# Reading side-chain replacements in a minibinder against a bacterial protease

The target is a bacterial trypsin-like serine protease.

Target sequence: MAAAADDDEIAPQEFGTSNHPFSTARADLFTAATNTQYPYRASGKLFFNDGAGTFVCSASLIKRGVVVTAAHCVSRFGQRRFYTNIRFVPGYRNGVAPFGTWTGVPIVMTSYFAGTDSCSTPGIVCANDVAVIRLTAQAAAFPGTRTGWYGYGFGGYGFTPSRINHITQIGYPVCLDNGQLMERNDSHGFTNLAQVNNTIIGSLMCGGSSGGPWLVNFGIRPALTGTTSGSFAGSNVVVGTTSWGYISTAIKQQGASPFTSTNIVPLLNAACGSPVGPQCL

Starting minibinder: MIKFGENSFEVVQEPDETIEEFFELLEEITEYFENSDDDDNYELVAMSPDEDGLSIAYFKRKEK

The structures and binding effects described here, however plausible, are computed predictions and have not been measured.

## Step 1: G5H and F23M

In the starting binder, Gly5 on the first strand grazes target Ser274, while Phe23 on the helix rests against target Arg80, Thr110, Phe113 and Ala114. With G5H and F23M, predicted binding worsens. The reference, meaning the best design so far, remains the starting sequence.

The binder docks differently, with His5 brushing target Gly230 and Met23 finding no lasting partner. Losing a broad aromatic face that touches four residues is a plausible cause, though the two replacements are not separated here.

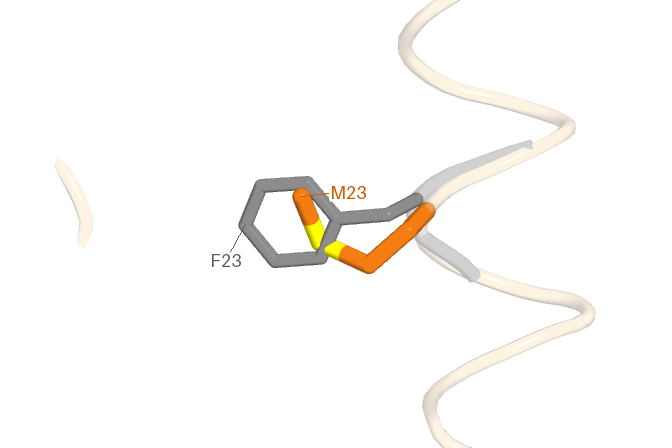
F23M, with the old binder overlaid on the new pose: close-ups show old side chains in gray, new ones in orange and target residues in blue, though none is near enough to draw here. The close-ups each come from a single predicted structure, whose polar contacts are dashed; a bond that most other predictions lack is treated as absent in the text.

## Step 2: F4I, I19V and M47I

Binder Phe4 has no consistent target contact, and helix residue Ile19 leans on target Arg80. Met47, on the third strand, shares a backbone hydrogen bond with target Val108 and lies against Thr110 and Phe113. Relative to the reference, computed binding deteriorates, and the replacements are dropped.

The variant has no reliable placement, so its contacts cannot be read. Valine shortens the reach toward Arg80, and isoleucine branches close to the backbone where methionine does not. Either could matter, as could an effect of F4I on the fold.

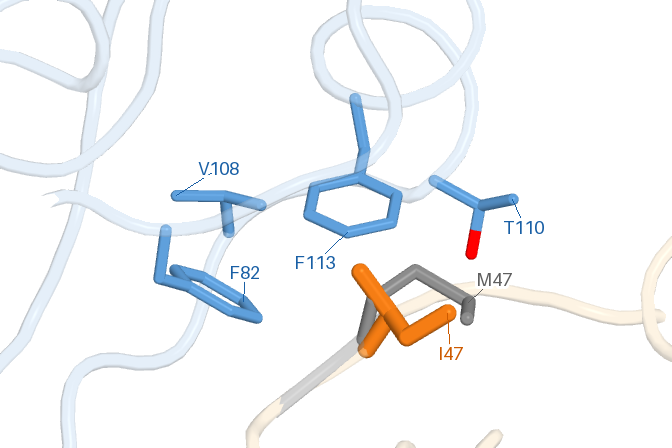
M47I beside target Phe82, Val108, Thr110 and Phe113.

## Step 3: M47F and S48A

This pair replaces binder Met47, with its contacts to target Val108, Thr110 and Phe113, and neighboring Ser48, which touches target Ile107. The variant is predicted to perform far worse than the reference and is discarded.

No dependable complex emerges. A rigid ring may not fit where flexible methionine does, but Ser48 loses its hydroxyl at the same time, so the blame cannot be assigned.

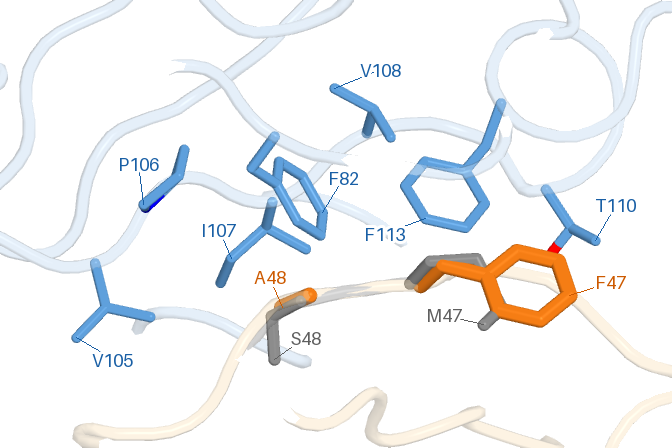
M47F and S48A overlaid on the earlier design's pose, near target Phe82, Val105 through Val108, Thr110 and Phe113.

## Step 4: M47G

Here binder Met47 changes alone, giving up the side chain that meets target Thr110 and Phe113. My read of the prediction is a probable large loss in affinity, so methionine stays.

The docking is again uncertain. Glycine can still form backbone hydrogen bonds, but it offers no side-chain packing and makes a strand floppier. I infer that the backbone link to target Val108 needs side-chain support.

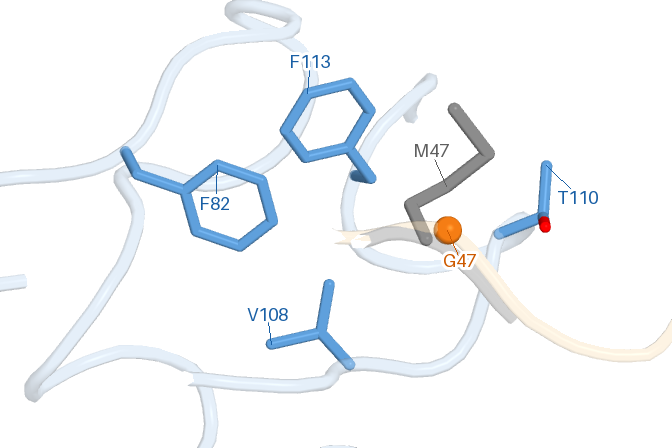
M47G overlaid on the earlier design's pose, with target Phe82, Val108, Thr110 and Phe113.

## Step 5: K60E

Binder Lys60, on the fourth strand, makes only glancing contact with target Pro266. By the model's reckoning, the K60E variant is a stronger binder, and it becomes the reference.

Glu60 settles against target Pro266 and Asn269 and hydrogen-bonds to the latter. A carboxylate is a good acceptor for an asparagine amide, so this new link to the target helix is a likely source of the gain.

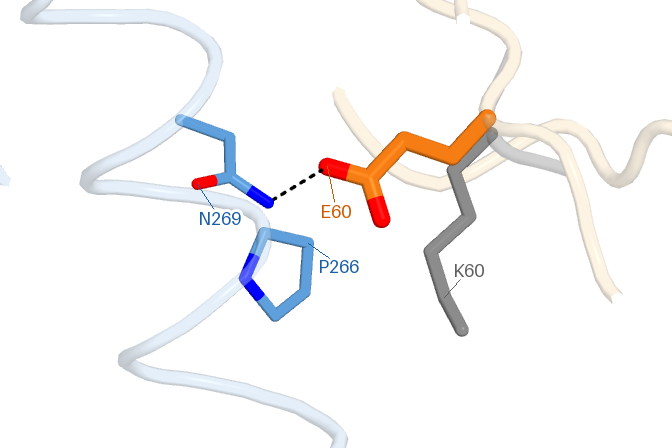
K60E next to target Pro266 and Asn269.

## Step 6: N35D

Asn35 sits on the binder's helix without a persistent target partner. With N35D, predicted binding holds about level, and the reference keeps Asn35.

Asp35 does not engage the target either. A similarly sized side chain away from the interface apparently matters little, even with an added charge.

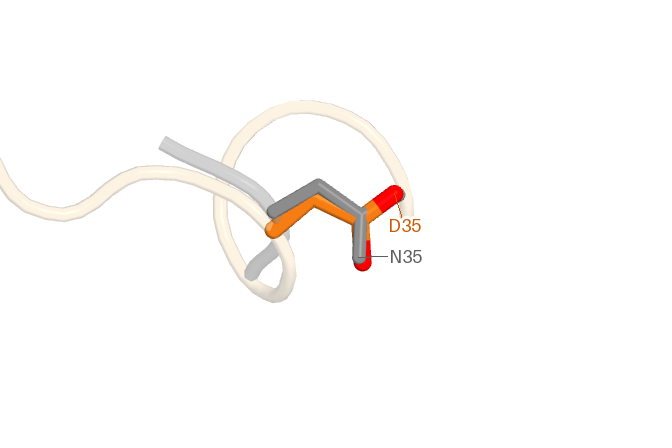
N35D, with no target residue near enough to show.

## Step 7: M47Y

Tyrosine takes the place of binder Met47, which lies against target Thr110 and Phe113 and pairs with the Val108 backbone. Compared with the reference, modelled binding falls sharply, and the replacement is rejected.

The model cannot place this variant with confidence. Since both glycine and tyrosine do badly on their own, the site seems to need a medium-sized, flexible hydrophobic chain. The isoleucine and phenylalanine variants fit that reading, though they carry other replacements.

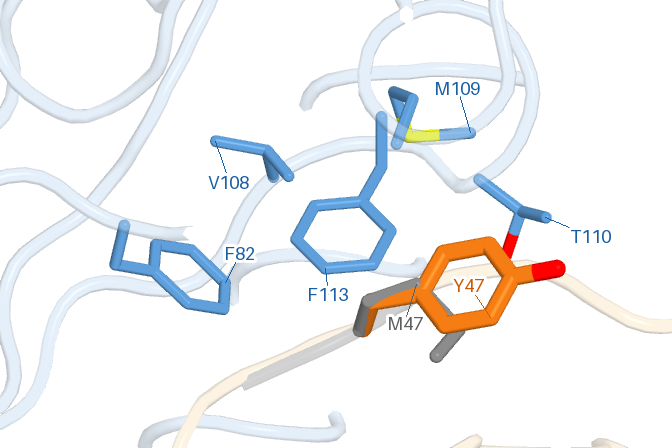
M47Y overlaid on the earlier design's pose, with target Phe82, Val108, Met109, Thr110 and Phe113.

## Step 8: F23L

Binder Phe23 spans target Arg80, Thr110, Phe113 and Ala114. The F23L variant performs far worse than the reference in the prediction, so phenylalanine is retained.

There is no trustworthy pose to inspect. Leucine is hydrophobic, but like the methionine in step 1 it lacks a flat ring. This patch probably rewards an aromatic surface that can meet both Phe113 and Arg80.

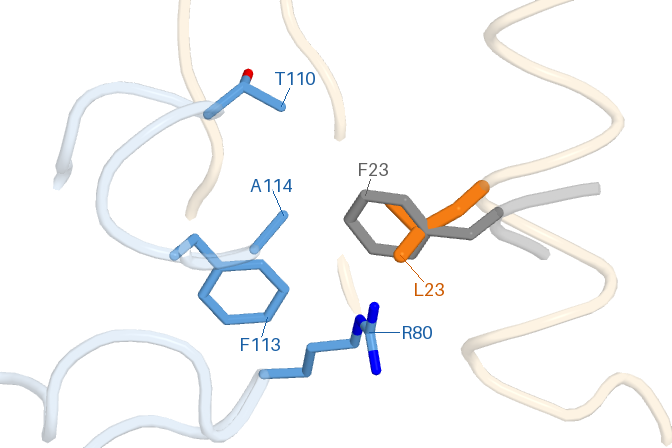
F23L among target Arg80, Thr110, Phe113 and Ala114.

## Step 9: L44R

Leu44, on the binder's third strand, sits against target Thr110. The computed result for L44R points to a large loss in affinity, and the reference stands.

The binder no longer has a well-defined position. A long, charged side chain may be hard to accommodate where leucine makes a compact contact, or it may disturb the binder's own packing.

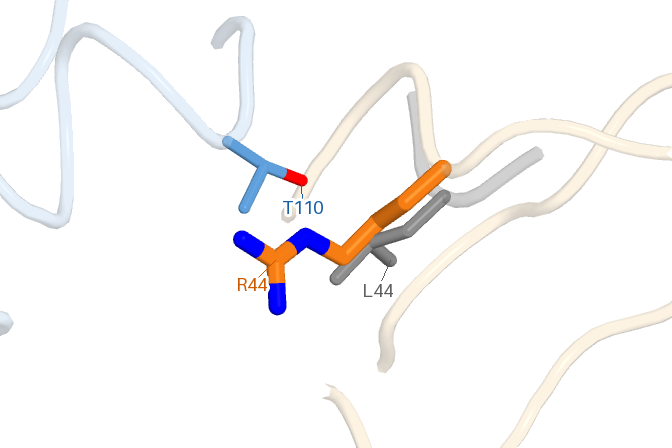
L44R beside target Thr110.

## Step 10: G5Y and P49L

In the reference, binder Gly5 has no regular target contact, while Pro49 on the third strand touches target Phe82, Val105 and Pro106. The model rates the variant with G5Y and P49L a stronger binder, and both are carried forward.

Tyr5 just reaches target Ser274, and Leu49 contacts Phe82 and Pro106. Two hydrogen bonds appear, from the binder's Val45 backbone to target Thr110 and from binder Ser48 to the target's Pro106 backbone. Removing proline's constraint may let the strand sit better, although Tyr5 could also contribute.

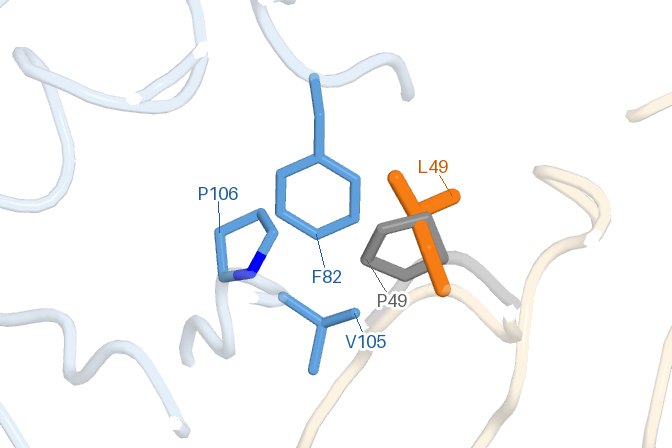
P49L with target Phe82, Val105 and Pro106.

## Step 11: N41T, S48G and R61K

Binder Asn41 and Arg61 have no sustained target contacts. Ser48 touches target Ile107 and hydrogen-bonds to the Pro106 backbone. With the three replacements, predicted binding improves, giving a new reference.

Thr41 and Lys61 stay clear of the target, and Gly48 only skims target Phe82, Pro106 and Ile107. However, binder Leu49 gains contact with target Val105 and a backbone-to-backbone hydrogen bond with Pro106, while binder Tyr58 reaches target Ile107. Glycine may let the strands pair more closely, but its effect is not isolated.

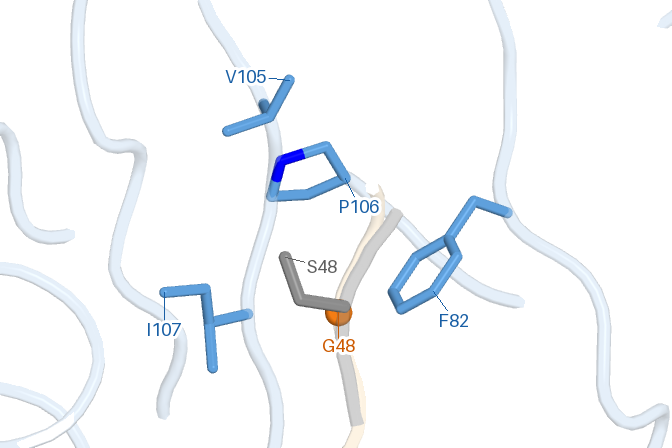
S48G near target Phe82, Val105, Pro106 and Ile107.

## Step 12: F9I

Phe9, on the binder's second strand, makes no stable contact with the target. Relative to the reference, computed binding improves, and F9I is adopted.

Ile9 is also away from the interface, but binder Ile19 regains its contact with target Arg80. A subtle repacking within the binder is possible, though the contacts do not really explain the gain.

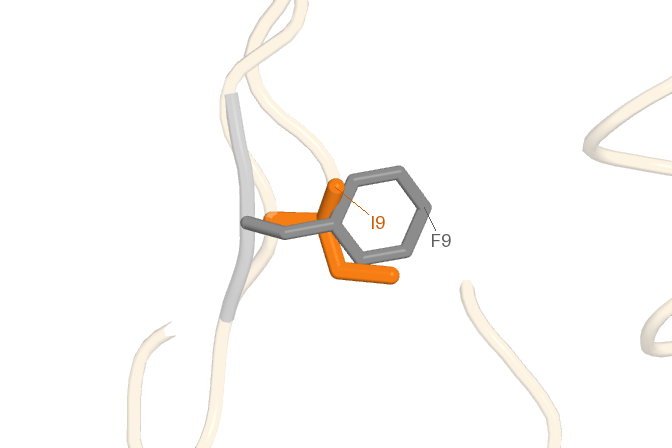
F9I, with no target residue within drawing range.

## Step 13: I19L and E60V

Binder Ile19 rests on target Arg80, while Glu60 touches target Pro266 and hydrogen-bonds to Asn269. This variant is expected to perform worse than the reference, so neither replacement is kept.

Both new residues lose hold of the target. Binder Phe23 also parts from target Ala114, and binder Val45 from target Pro266. Valine's side chain cannot hydrogen-bond to Asn269, and leucine's different branching may suit Arg80 less well, so either could be responsible.

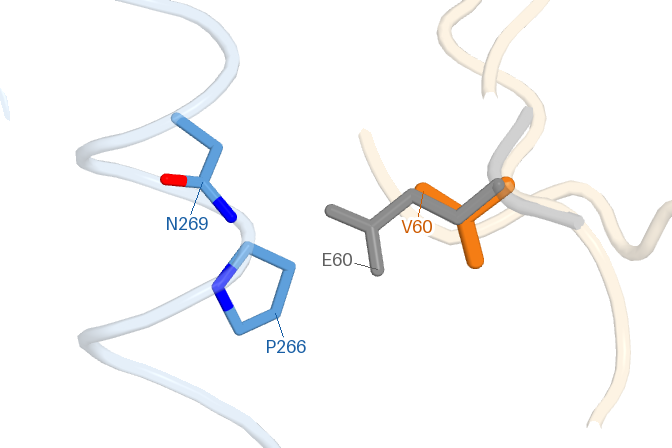
E60V beside target Pro266 and Asn269.

## Step 14: E17M, G48S and E60Q

Binder Glu17 lies in a loop with no settled target contact. Gly48 lightly touches target Phe82, Pro106 and Ile107, and Glu60 engages target Pro266 and Asn269. My read of the prediction is a probable steep drop in affinity, and the reference is unchanged.

The pose shifts, with Ser48 now touching and hydrogen-bonding to target Thr110. Binder Leu49 loses target Val105 and Pro106, including the backbone bond, and neither Met17 nor Gln60 holds a contact. The strand pairing seems to have slipped. Earlier references tolerate Ser48, so serine alone cannot safely be blamed.

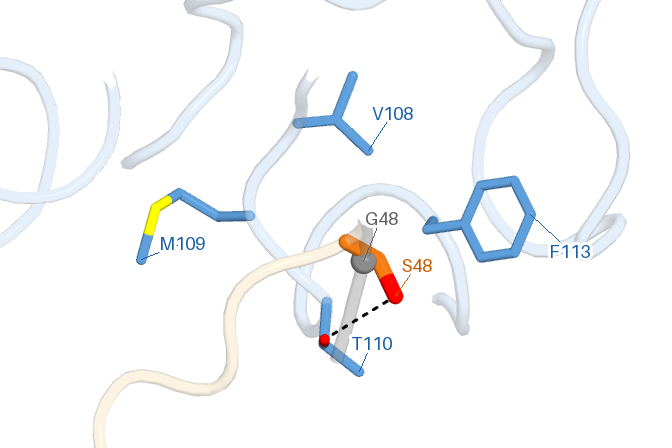
G48S, with the old binder overlaid on the new pose, near target Val108, Met109, Thr110 and Phe113.

## The best design and what the target wants

The best design comes from step 12 and carries G5Y, F9I, N41T, S48G, P49L, K60E and R61K. It is predicted to bind far better than the starting design, with a confidently modelled interface.

Final sequence: MIKFYENSIEVVQEPDETIEEFFELLEEITEYFENSDDDDTYELVAMGLDEDGLSIAYFEKKEK

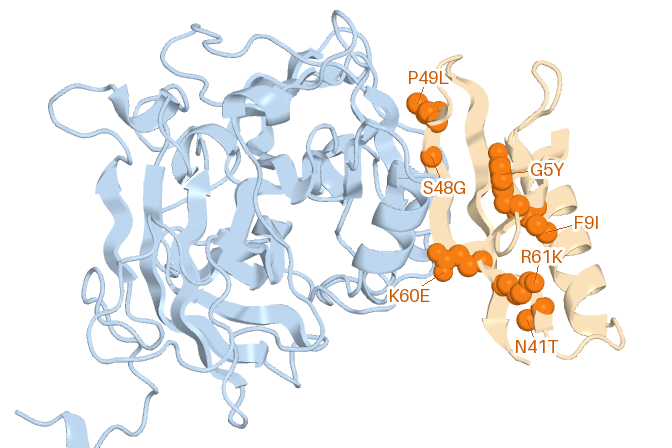
The final complex, with the target in pale blue, the binder in pale orange and side chains that differ from the start as orange spheres.

The predictions favor a binder strand running along the target, with backbone hydrogen bonds from binder Val45 and Ala46 to target Thr110, from Met47 to Val108, and from Leu49 to Pro106. Along that strand, they favor leucine at 44 against Thr110 and flexible methionine at 47 against Thr110 and Phe113. Glycine at 48 and leucine at 49, facing target Phe82, Val105 and Pro106, also fare well, though both arrive alongside other replacements.

On the binder's helix, the preferred residues are aromatic Phe23 over target Arg80, Phe113 and Ala114 and, less certainly, Ile19 against Arg80. On the fourth strand, glutamate at 60 supplies an acceptor for target Asn269, while Tyr58, never varied, covers target Ile107 and Ala270. Away from the interface, isoleucine is favored at 9 for unclear reasons.

The predictions argue against removing the ring at 23, putting arginine at 44, or using glycine or a bulky aromatic at 47. Every variant that gives up Glu60 also does worse, although none changes that position alone.